Antibody variants against a Rhodobacterales cold-shock protein

The site on this cold-shock protein from Rhodobacterales posed a mixed chemical problem. Aromatic side chains lay exposed across its β-strands, with lysines, arginines and acidic residues around them, so an antibody Fv had to cover a nonpolar face while accommodating a charged border. All structures and outcomes here were computed, and statements about binding describe the predicted quality of the interface, untested by experiment.

Target sequence: MANGTVKWFNPGKGFGFIQPENGRKDVFLHISALERAGLSQIDDGQKVTFEIETGRDGRESAKDLELA

Starting Fv: VH: EVQLVESGGGLVQPGGSLRLSCAASGFSFSFYAMNWVRQAPGKGLEWVGEIENKKGGYTTHYAESVKGRFTISRDDSKNSLYLQMNSLKTEDTAVYYCARFWPFEITSYGDDYYGNPWGQGTTVTVSS VL: DIVMTQTPLSLSVTPGQPASISCKSSQSIVPKYFISLLNWVLQKPGQSPQRLIYEVSKRASGVPDRFSGSGSGTDFTLKISRVEAEDVGVYYCMQLLEPATFGQGTKLEIK

Folding the sequences together gives this model.
């Protein structure tokens, strides 16, 4: 489980990024993670908890997203 | 398996109208902006336009060559993308593809996220 | 609109030899949303387009490691380290800053 702050989210493009608290590189936030969390929107600056999933190409993405 | 299947192409006279459809399956269609791309005979690929998802207000964007004549729409309940073409010109003759360009989705949510799926295309011929 | 210019427009390569295709944009393709919005697409003869490289350098699923992409700003390159017969087709660079635009294509043939 990781903690971070939504850096930005563009709902029309369906993605954004979370800035983790520990200074790691930003984590990709896909619209599907919001839908699975039951969120209709998310604001820049929102604190969140999440798990990090690493894709085949090394992209770190958020899953199991919750508002903190 | 991600699939995009275009239909509705045919022969039409200049000044006529035609409506193309694109049936999507194998991914969460409603999450994605969708695109139309065309390819005139013997020519390269030309972007036609885009429609954003519901959260983006279904906003559309068009290439200058088709602005005011073409309208992109979608029906998320039917996983379908549409291209209404009016005031057709001979230079609109092409194979028309639908495609998903945006955004990537990671594998944990069930979509193929490293590919840009393209349909097989449907042919529009504008000729007298 | 961002104009994408490919060179060469046609390339004839002996099997097993390398190939290189250049794509130059009329404006810098800066990363947006921390995503580099430059892709390469291959259209094999008689087929619809397929994505080959995304985010400048990342290979799409199933693409052999002999394909590599590089570049930044206005200058991007697709390289094939050892061309095989199955690589024939037309290669397009494309950018996804609005509006999306394509290069003219580079036809790769085996000689």
């Amino acid at each position: 489980m990781a903690n971070g702050t939504v850096k930005w989210f563009n709902p029309g493009k369906g993605f954004g990024f979370i800035q983790p608290e520990n200074g790691r590189k930003d984590v990709f936030l896909h619209i599907s993670a919001l839908e699975r969390a039951g969120l209709s929107q998310i604001d820049d600056g929102q604190k969140v908890t999440f798990e990090i999933e690493t894709g085949r190409d090394g992209r770190e993405s958020a899953k199991d997203l919750e508002l903190a | 398996e991600v699939q995009l299947v275009e239909s509705g192409g045919g022969l039409v006279q200049p000044g006529g109208s035609l409506r193309l459809s694109c049936a999507a399956s194998g991914f969460s269609f409603s999450f994605y902006a969708m695109n139309w791309v065309r390819q005139a005979p013997g020519k390269g690929l030309e972007w036609v336009g885009e429609i954003e998802n519901k959260k983006g207000g279904y906003t559309t964007h068009y290439a200058e060559s088709v602005k005011g004549r073409f309208t992109i729409s979608r029906d998320d309940s039917k996983n379908s993308l549409y291209l209404q073409m009016n005031s057709l010109k001979t230079e609109d003759t092409a194979v028309y593809y639908c495609a998903r360009f945006w955004p990537f989705e990671i594998t944990s949510y069930g979509d193929d996220y490293y590919g840009n799926p393209w349909g097989q295309g449907t042919t529009v011929t504008v000729s007298s | 609109d961002i104009v994408m210019t490919q060179t060469p427009l046609s390339l004839s390569v002996t099997p097993g030899q390398p190939a290189s295709i250049s794509c130059k944009s009329s404006q810098s393709i800066v990363p947006k949303y921390f995503i580099s919005l430059l892709n390469w697409v291959l259209q094999k003869p008689g087929q619809s387009p397929q994505r080959l490289i995304y985010e400048v350098s990342k290979r799409a699923s199933g693409v052999p490691d002999r394909f590599s992409g590089s570049g930044s700003g206005t200058d991007f390159t697709l390289k094939i380290s050892r061309v095989e017969a199955e690589d024939v087709g037309v290669y397009y660079c494309m950018q996804l800053l609005e509006p999306a635009t394509f290069g003219q294509g580079t036809k790769l043939e085996i000689k």

The prefixes H: and L: mark the binder's heavy and light chains, and residues without a prefix belong to the target. Numbering is sequential along each chain. Each step was made on, and compared with, the best design so far, called the template.

1. H:Tyr32Trp and L:Lys58Glu together left predicted binding essentially unchanged. In CDR-H1, the tyrosine had rested against target His30, which the larger tryptophan only grazed. In CDR-L2, the lysine had formed a salt bridge with Asp57 while lying near the like-charged Arg59, whereas the glutamate kept no stable contact. H:Trp102 picked up His30 and H:Phe104 reached Phe28, perhaps offsetting these losses. The starting design remained the template.

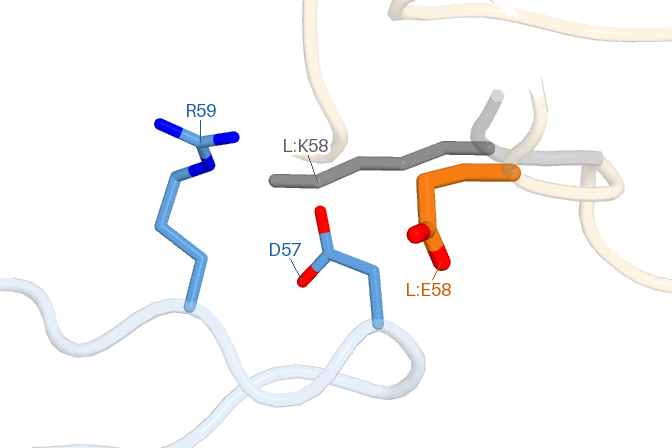
L:Lys58Glu is shown with target Asp57 and Arg59, the old side chain in gray, the new one in orange and the target residues in blue. In every panel, a dashed line is a polar contact in that particular model; the text counts only contacts that most of the models share.

2. H:Lys55Leu with H:Tyr109Ser was computed to be favorable. At H:55 in CDR-H2, leucine kept the lysine's contacts with Pro11 and Ile31 and replaced a hydrogen bond to the Ser40 backbone with packing, a plausible fit for this largely nonpolar patch. In CDR-H3, serine gave up the tyrosine's contacts with Ser32, Ala33, Arg36 and Lys63, and its backbone hydrogen-bonded to Glu53. H:Trp102 also gained Gly14, Phe28 and His30. Neither mutation could be credited alone, and both entered the template.

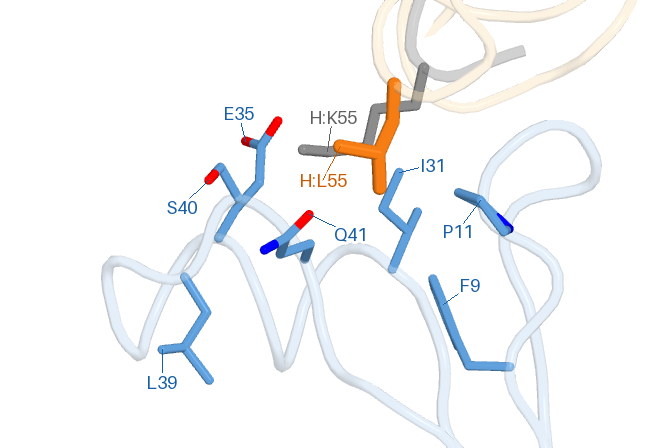
H:Lys55Leu is shown among target residues including Pro11, Ile31 and Ser40.

3. H:Gly56Glu with L:Ile35Leu was strongly disfavored by the calculation. The CDR-H2 glycine had sat at the margin of Pro11 and Gly12, and the CDR-L1 isoleucine had lain against Phe17. The variant could not be placed reliably on the target, so there were no new contacts to interpret and no way to divide the blame. Both mutations were dropped.

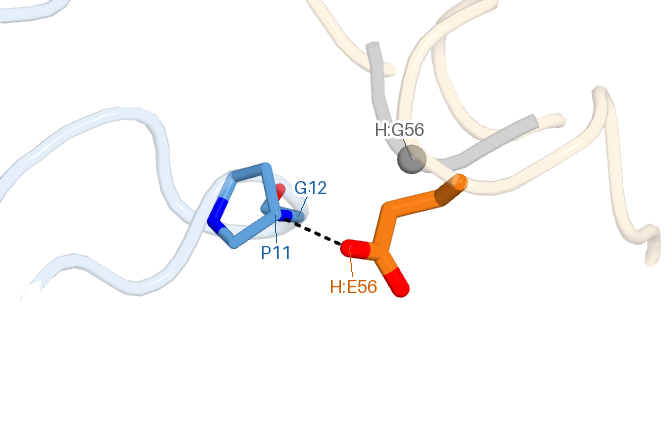
H:Gly56Glu is shown with target Pro11 and Gly12.

4. With H:Gly56Asp alone, the modelled interaction got weaker. Aspartate pressed against Gly12, where glycine had only brushed the target loop, but gained no charged partner. The cost of partly desolvating an unpaired carboxylate was a likely cause, and may also have contributed in step 3. The template kept its glycine.

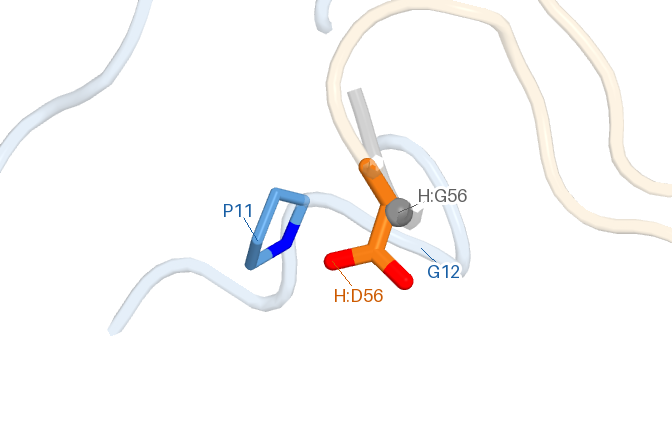
H:Gly56Asp is shown beside target Pro11 and Gly12.

5. L:Phe34Gly made no appreciable difference to predicted binding. The CDR-L1 phenylalanine had leaned on Lys7, and glycine had no lasting contact with the target. That a whole ring could be removed suggested that it had contributed little. The mutation was not carried forward.

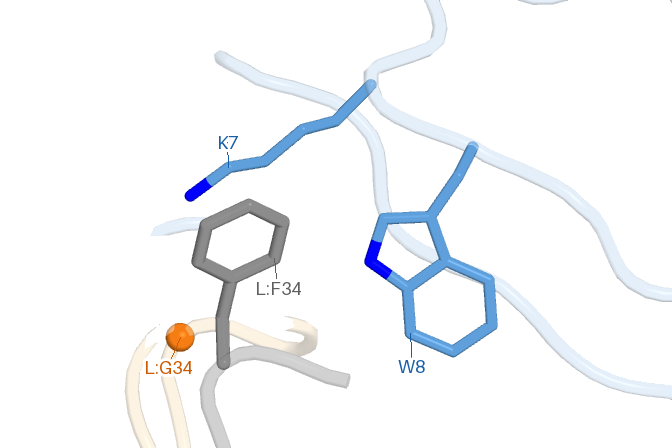
L:Phe34Gly is shown with target Lys7 and Trp8.

6. H:Ser109Tyr combined with L:Phe34Glu was predicted to improve binding. The restored tyrosine lay against Arg36 and Lys63, whose long side chains offer a ring a good surface, and the serine's backbone hydrogen bond to Glu53 was lost. At L:34, glutamate turned simple packing against Lys7 into a salt bridge. Either change could have accounted for the gain, and the pair became part of the template.

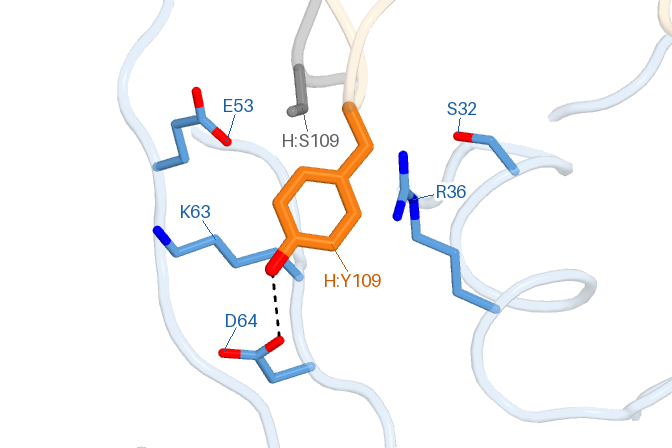
H:Ser109Tyr is shown among target residues including Arg36, Glu53 and Lys63.

7. L:Glu55Leu reduced predicted binding. This CDR-L2 glutamate had paired with Arg59, despite sitting near the negative Asp57. Leucine hardly reached the arginine, and the contacts of H:Ile106 with Phe28 and H:Ser108 with His30 also disappeared. The salt bridge appeared to be worth more than the neighboring repulsion cost, and the glutamate stayed.

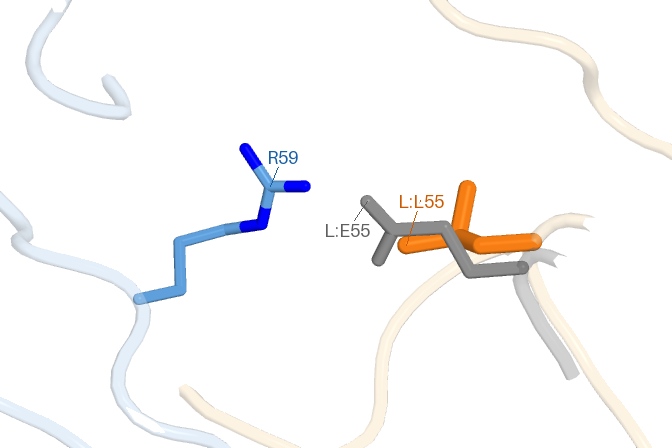
L:Glu55Leu is shown with target Arg59.

8. H:Asn53Leu was favored by the calculation. The CDR-H2 asparagine had hydrogen-bonded to the Pro11 backbone and touched Gly12. Leucine made a main-chain hydrogen bond with the backbone of Gly12 and fitted against Gly12, Lys13 and Ile31. It probably helped by adding nonpolar contact while the backbone still supplied a polar link. Elsewhere, H:Glu52 gained a salt bridge with Lys13 and L:Tyr33 reached Phe15, although H:Tyr32 lost a hydrogen bond to His30. This variant became the template.

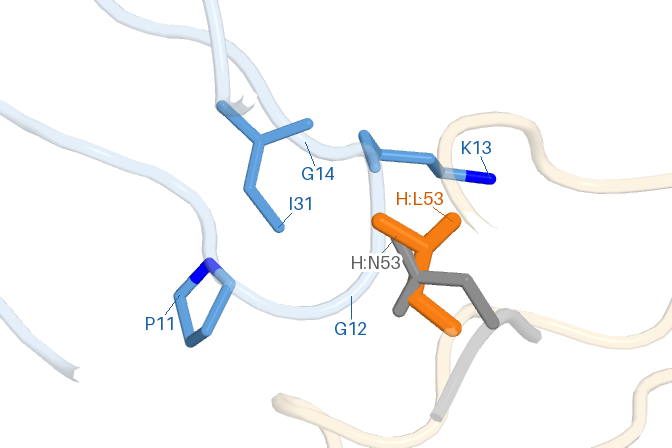
H:Asn53Leu is shown with target Pro11, Gly12, Lys13, Gly14 and Ile31.

9. H:Leu55Tyr with L:Tyr54Trp was computed to be roughly neutral. In this template H:Leu55 touched only Pro11, while tyrosine extended to Ile31, Glu35 and Ser40 and hydrogen-bonded to Glu35. At the framework position L:54, tryptophan replaced a hydrogen bond to Asp57 with packing. A gain and a loss may have cancelled, or both effects may have been small. Neither mutation was kept.

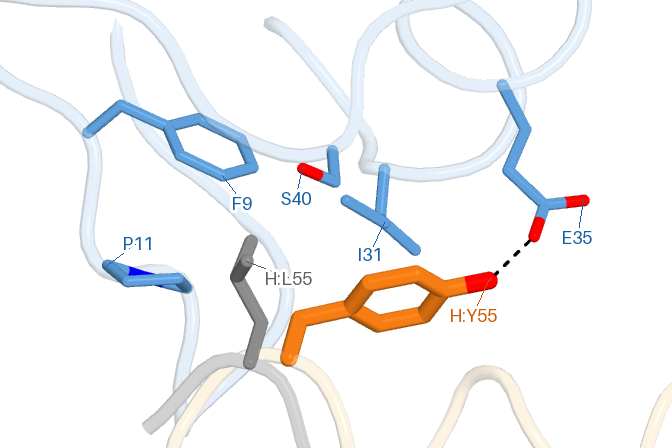
H:Leu55Tyr is shown among target residues including Pro11, Ile31, Glu35 and Ser40.

10. After the reversion L:Glu34Phe, predicted binding was about the same. Glutamate had bridged to Lys7 and touched Phe17, but had also sat close to Asp26. Phenylalanine simply rested on Lys7, and L:Ile35 took up Phe17. Repulsion from Asp26 may have limited the value of the salt bridge. The result pointed to H:Tyr109 as the likelier source of the gain in step 6, though the background had since changed. The template retained L:Glu34.

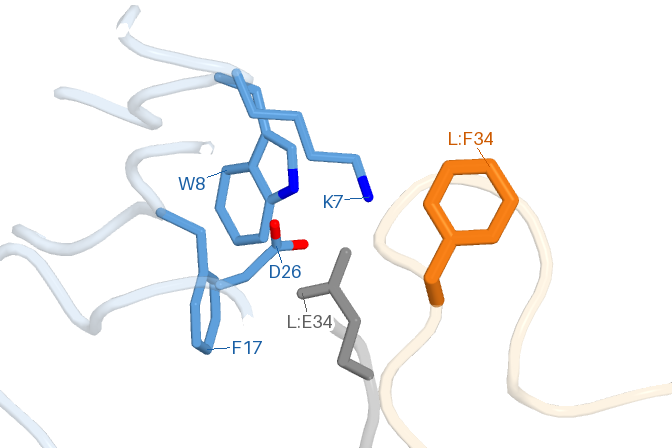
L:Glu34Phe is shown with target Lys7, Trp8, Phe17 and Asp26.

11. H:Leu55Val was neither favored nor disfavored by the calculation. The shorter, branched valine preserved the contact with Pro11 and added Ser40, while L:Ile35 reached Phe15. This patch seemed to accept nonpolar side chains of more than one size. Leucine remained in the template.

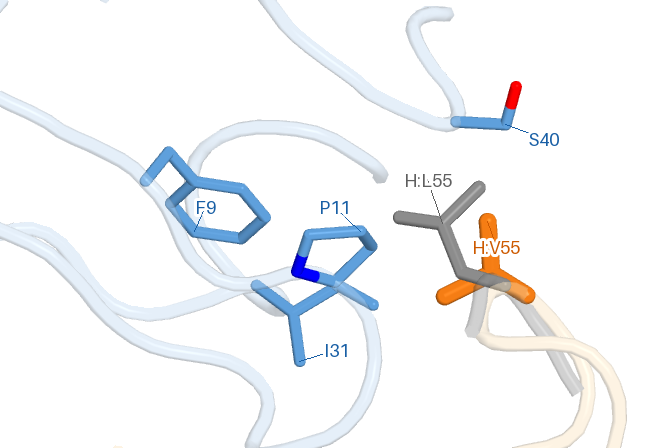
H:Leu55Val is shown with target Phe9, Pro11, Ile31 and Ser40.

12. H:Leu53Asn together with H:Tyr109Ser was predicted to impair binding. Asparagine recovered its hydrogen bond to the Pro11 backbone but lost the main-chain bond to Gly12 and the packing against Lys13 and Ile31. Serine hydrogen-bonded to Arg36 but lacked the tyrosine's packing across Ser32, Arg36 and Lys63 and its bond to the Asp64 backbone. At both sites a small polar group covered less of the target. Undoing step 8 might alone have explained the loss, so the serine's share was uncertain. The template was unchanged.

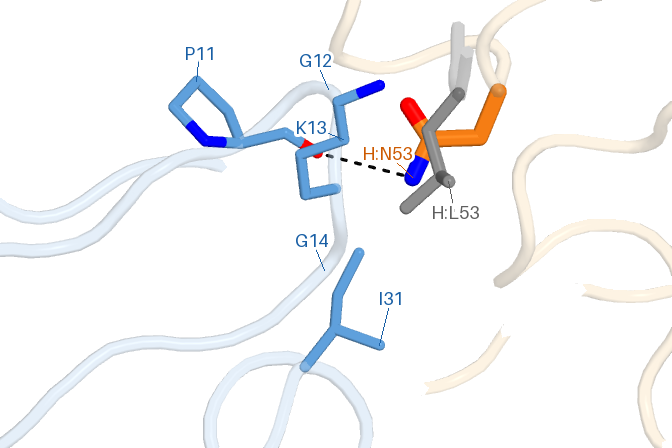
H:Leu53Asn is shown with target Pro11, Gly12, Lys13, Gly14 and Ile31.

13. H:Gly56Pro with H:Glu105Asp left the modelled interaction about as strong as before. Proline, like glycine, only skimmed Pro11 and Gly12. In CDR-H3, the shorter aspartate lost the glutamate's salt bridge to Arg56 and made only glancing contact with Asp57. Unless the two effects cancelled, that bridge was dispensable, and the earlier trouble at H:56 came from the acidic side chain more than from losing glycine. Neither mutation was adopted.

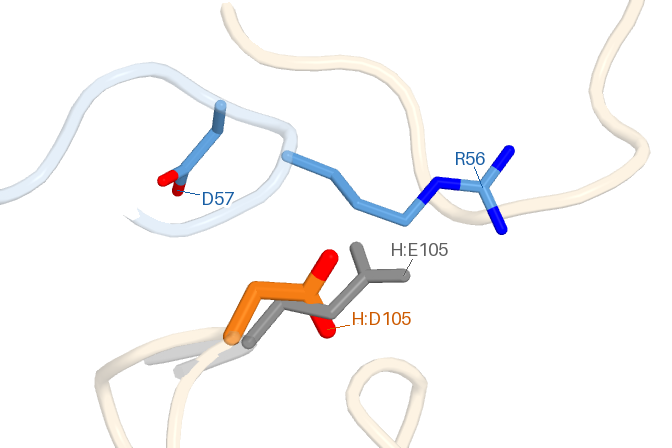
H:Glu105Asp is shown with target Arg56 and Asp57.

14. H:Glu52Gln had little effect on predicted binding. The neutral amide in CDR-H2 stayed against Gly12 but gave up the salt bridge with Lys13. L:Glu98 gained packing against that lysine, and L:Tyr33 lost Phe15. Lys13 had other acidic neighbors in H:Glu50 and L:Glu98, which may have made this charge redundant. The template kept H:Glu52.

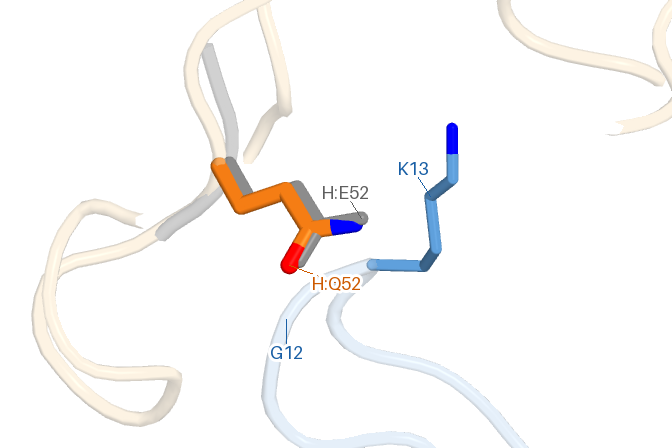
H:Glu52Gln is shown beside target Gly12 and Lys13.

15. With H:Phe104Arg, the modelled interaction got stronger. The CDR-H3 phenylalanine had contacted Phe15, Phe28 and Arg59, whereas arginine scarcely met His30, so its own contacts did not explain the result. Around it, H:Glu52 and H:Trp102 gained packing against Lys13, and the backbone of H:Ser108 hydrogen-bonded to Glu53. Meanwhile H:Trp102 left Phe28 and His30, and H:Ile106 left Phe28. The benefit may have come from a resettling of the wider interface. The mutation joined the template.

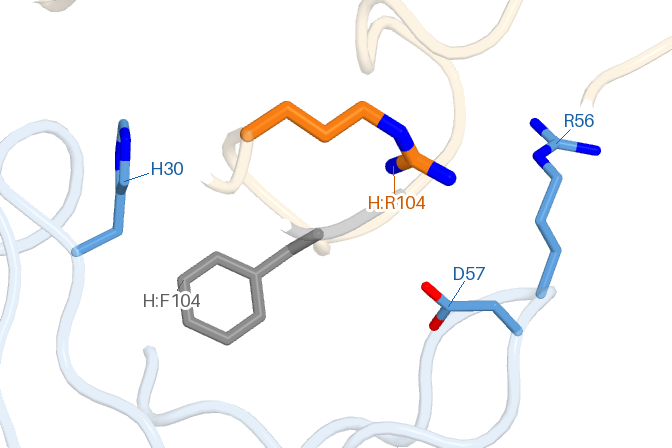
H:Phe104Arg is shown with target His30, Arg56 and Asp57, the old binder superimposed on the new pose.

16. H:Leu53Asn, this time alone, was computed to be unfavorable. Asparagine again bonded to the Pro11 backbone and touched Gly12, giving up the main-chain bond to Gly12 and the contact with Lys13. H:Glu52 also lost its packing against Lys13, though H:Leu55 gained Ile31. This agreed with step 8 in a different background, and leucine was retained.

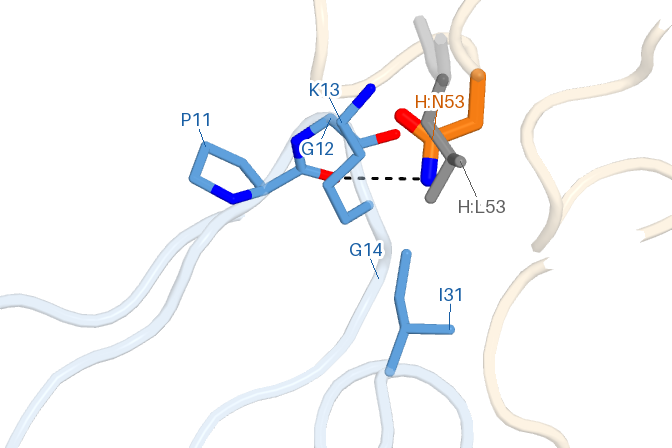
H:Leu53Asn is shown with target Pro11 through Gly14 and Ile31.

17. L:Ile35Val left predicted binding practically unchanged. Isoleucine had spanned Phe15, Phe17, Phe28 and Arg59, while valine, one carbon smaller, held only Phe17. The additional contacts apparently carried little weight so long as a branched nonpolar group remained on the aromatic face. The template kept isoleucine.

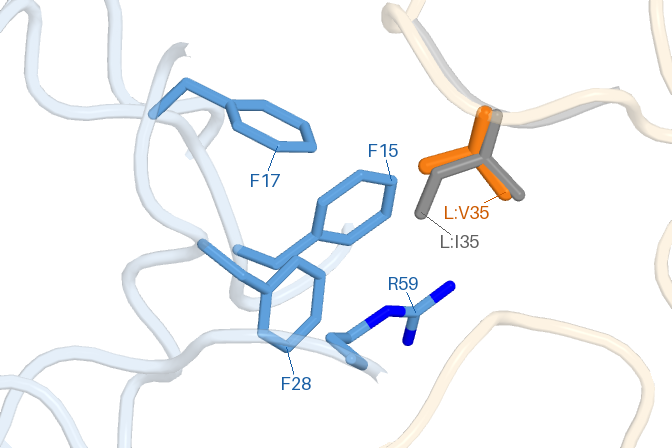
L:Ile35Val is shown with target Phe15, Phe17, Phe28 and Arg59.

The best design overall was the template from step 15, which differed from the start by H:Asn53Leu, H:Lys55Leu, H:Phe104Arg and L:Phe34Glu. Its predicted binding was greatly improved over the start, and its interface was modelled with confidence.

Final Fv: VH: EVQLVESGGGLVQPGGSLRLSCAASGFSFSFYAMNWVRQAPGKGLEWVGEIELKLGGYTTHYAESVKGRFTISRDDSKNSLYLQMNSLKTEDTAVYYCARFWPREITSYGDDYYGNPWGQGTTVTVSS VL: DIVMTQTPLSLSVTPGQPASISCKSSQSIVPKYEISLLNWVLQKPGQSPQRLIYEVSKRASGVPDRFSGSGSGTDFTLKISRVEAEDVGVYYCMQLLEPATFGQGTKLEIK

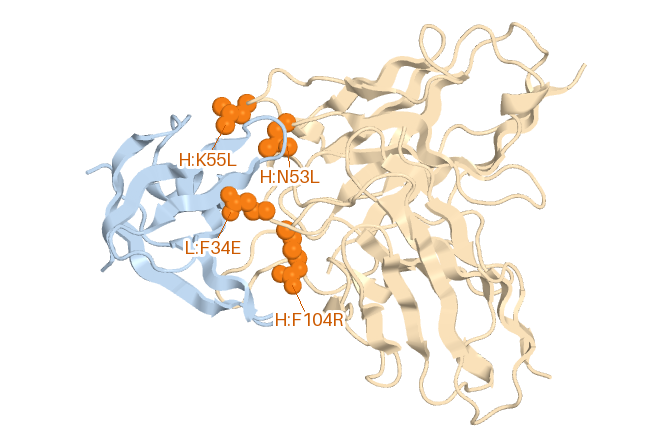
The whole final complex is shown with the target in pale blue, the binder in pale orange and the side chains that differ from the start as orange spheres.

Against this target, the predictions favored nonpolar cover for the Pro11 to Lys13 loop and the adjoining aromatic face. Leucine over asparagine at H:53 was the best-supported preference. At H:55, leucine and valine served equally against Pro11, and tyrosine was tolerated in a paired change. H:Trp102, H:Pro103, L:Tyr33 and L:Ile35 covered the aromatic face, and H:Phe31 lay along His30, Ile31, Ser32 and Glu35, although of these binder positions only L:35 was varied. Arginine was preferred to phenylalanine at H:104 despite touching less of the target. Tyrosine was probably preferable to serine at H:109, but it was never tested alone and was not among the final contacts.

At the charged border, the predictions favored an acid at L:55 facing Arg59. The final model also surrounded Lys13 with H:Glu50, H:Glu52 and L:Glu98, and held Arg56 with H:Asp111, H:Tyr113 and H:Tyr114. Not every salt bridge mattered, since the charge at H:52 or L:34 could be removed with little computed effect. The changes to avoid, by these predictions, were a return to asparagine at H:53, leucine in place of the L:55 glutamate, and an acidic side chain at H:56 beside Pro11 and Gly12.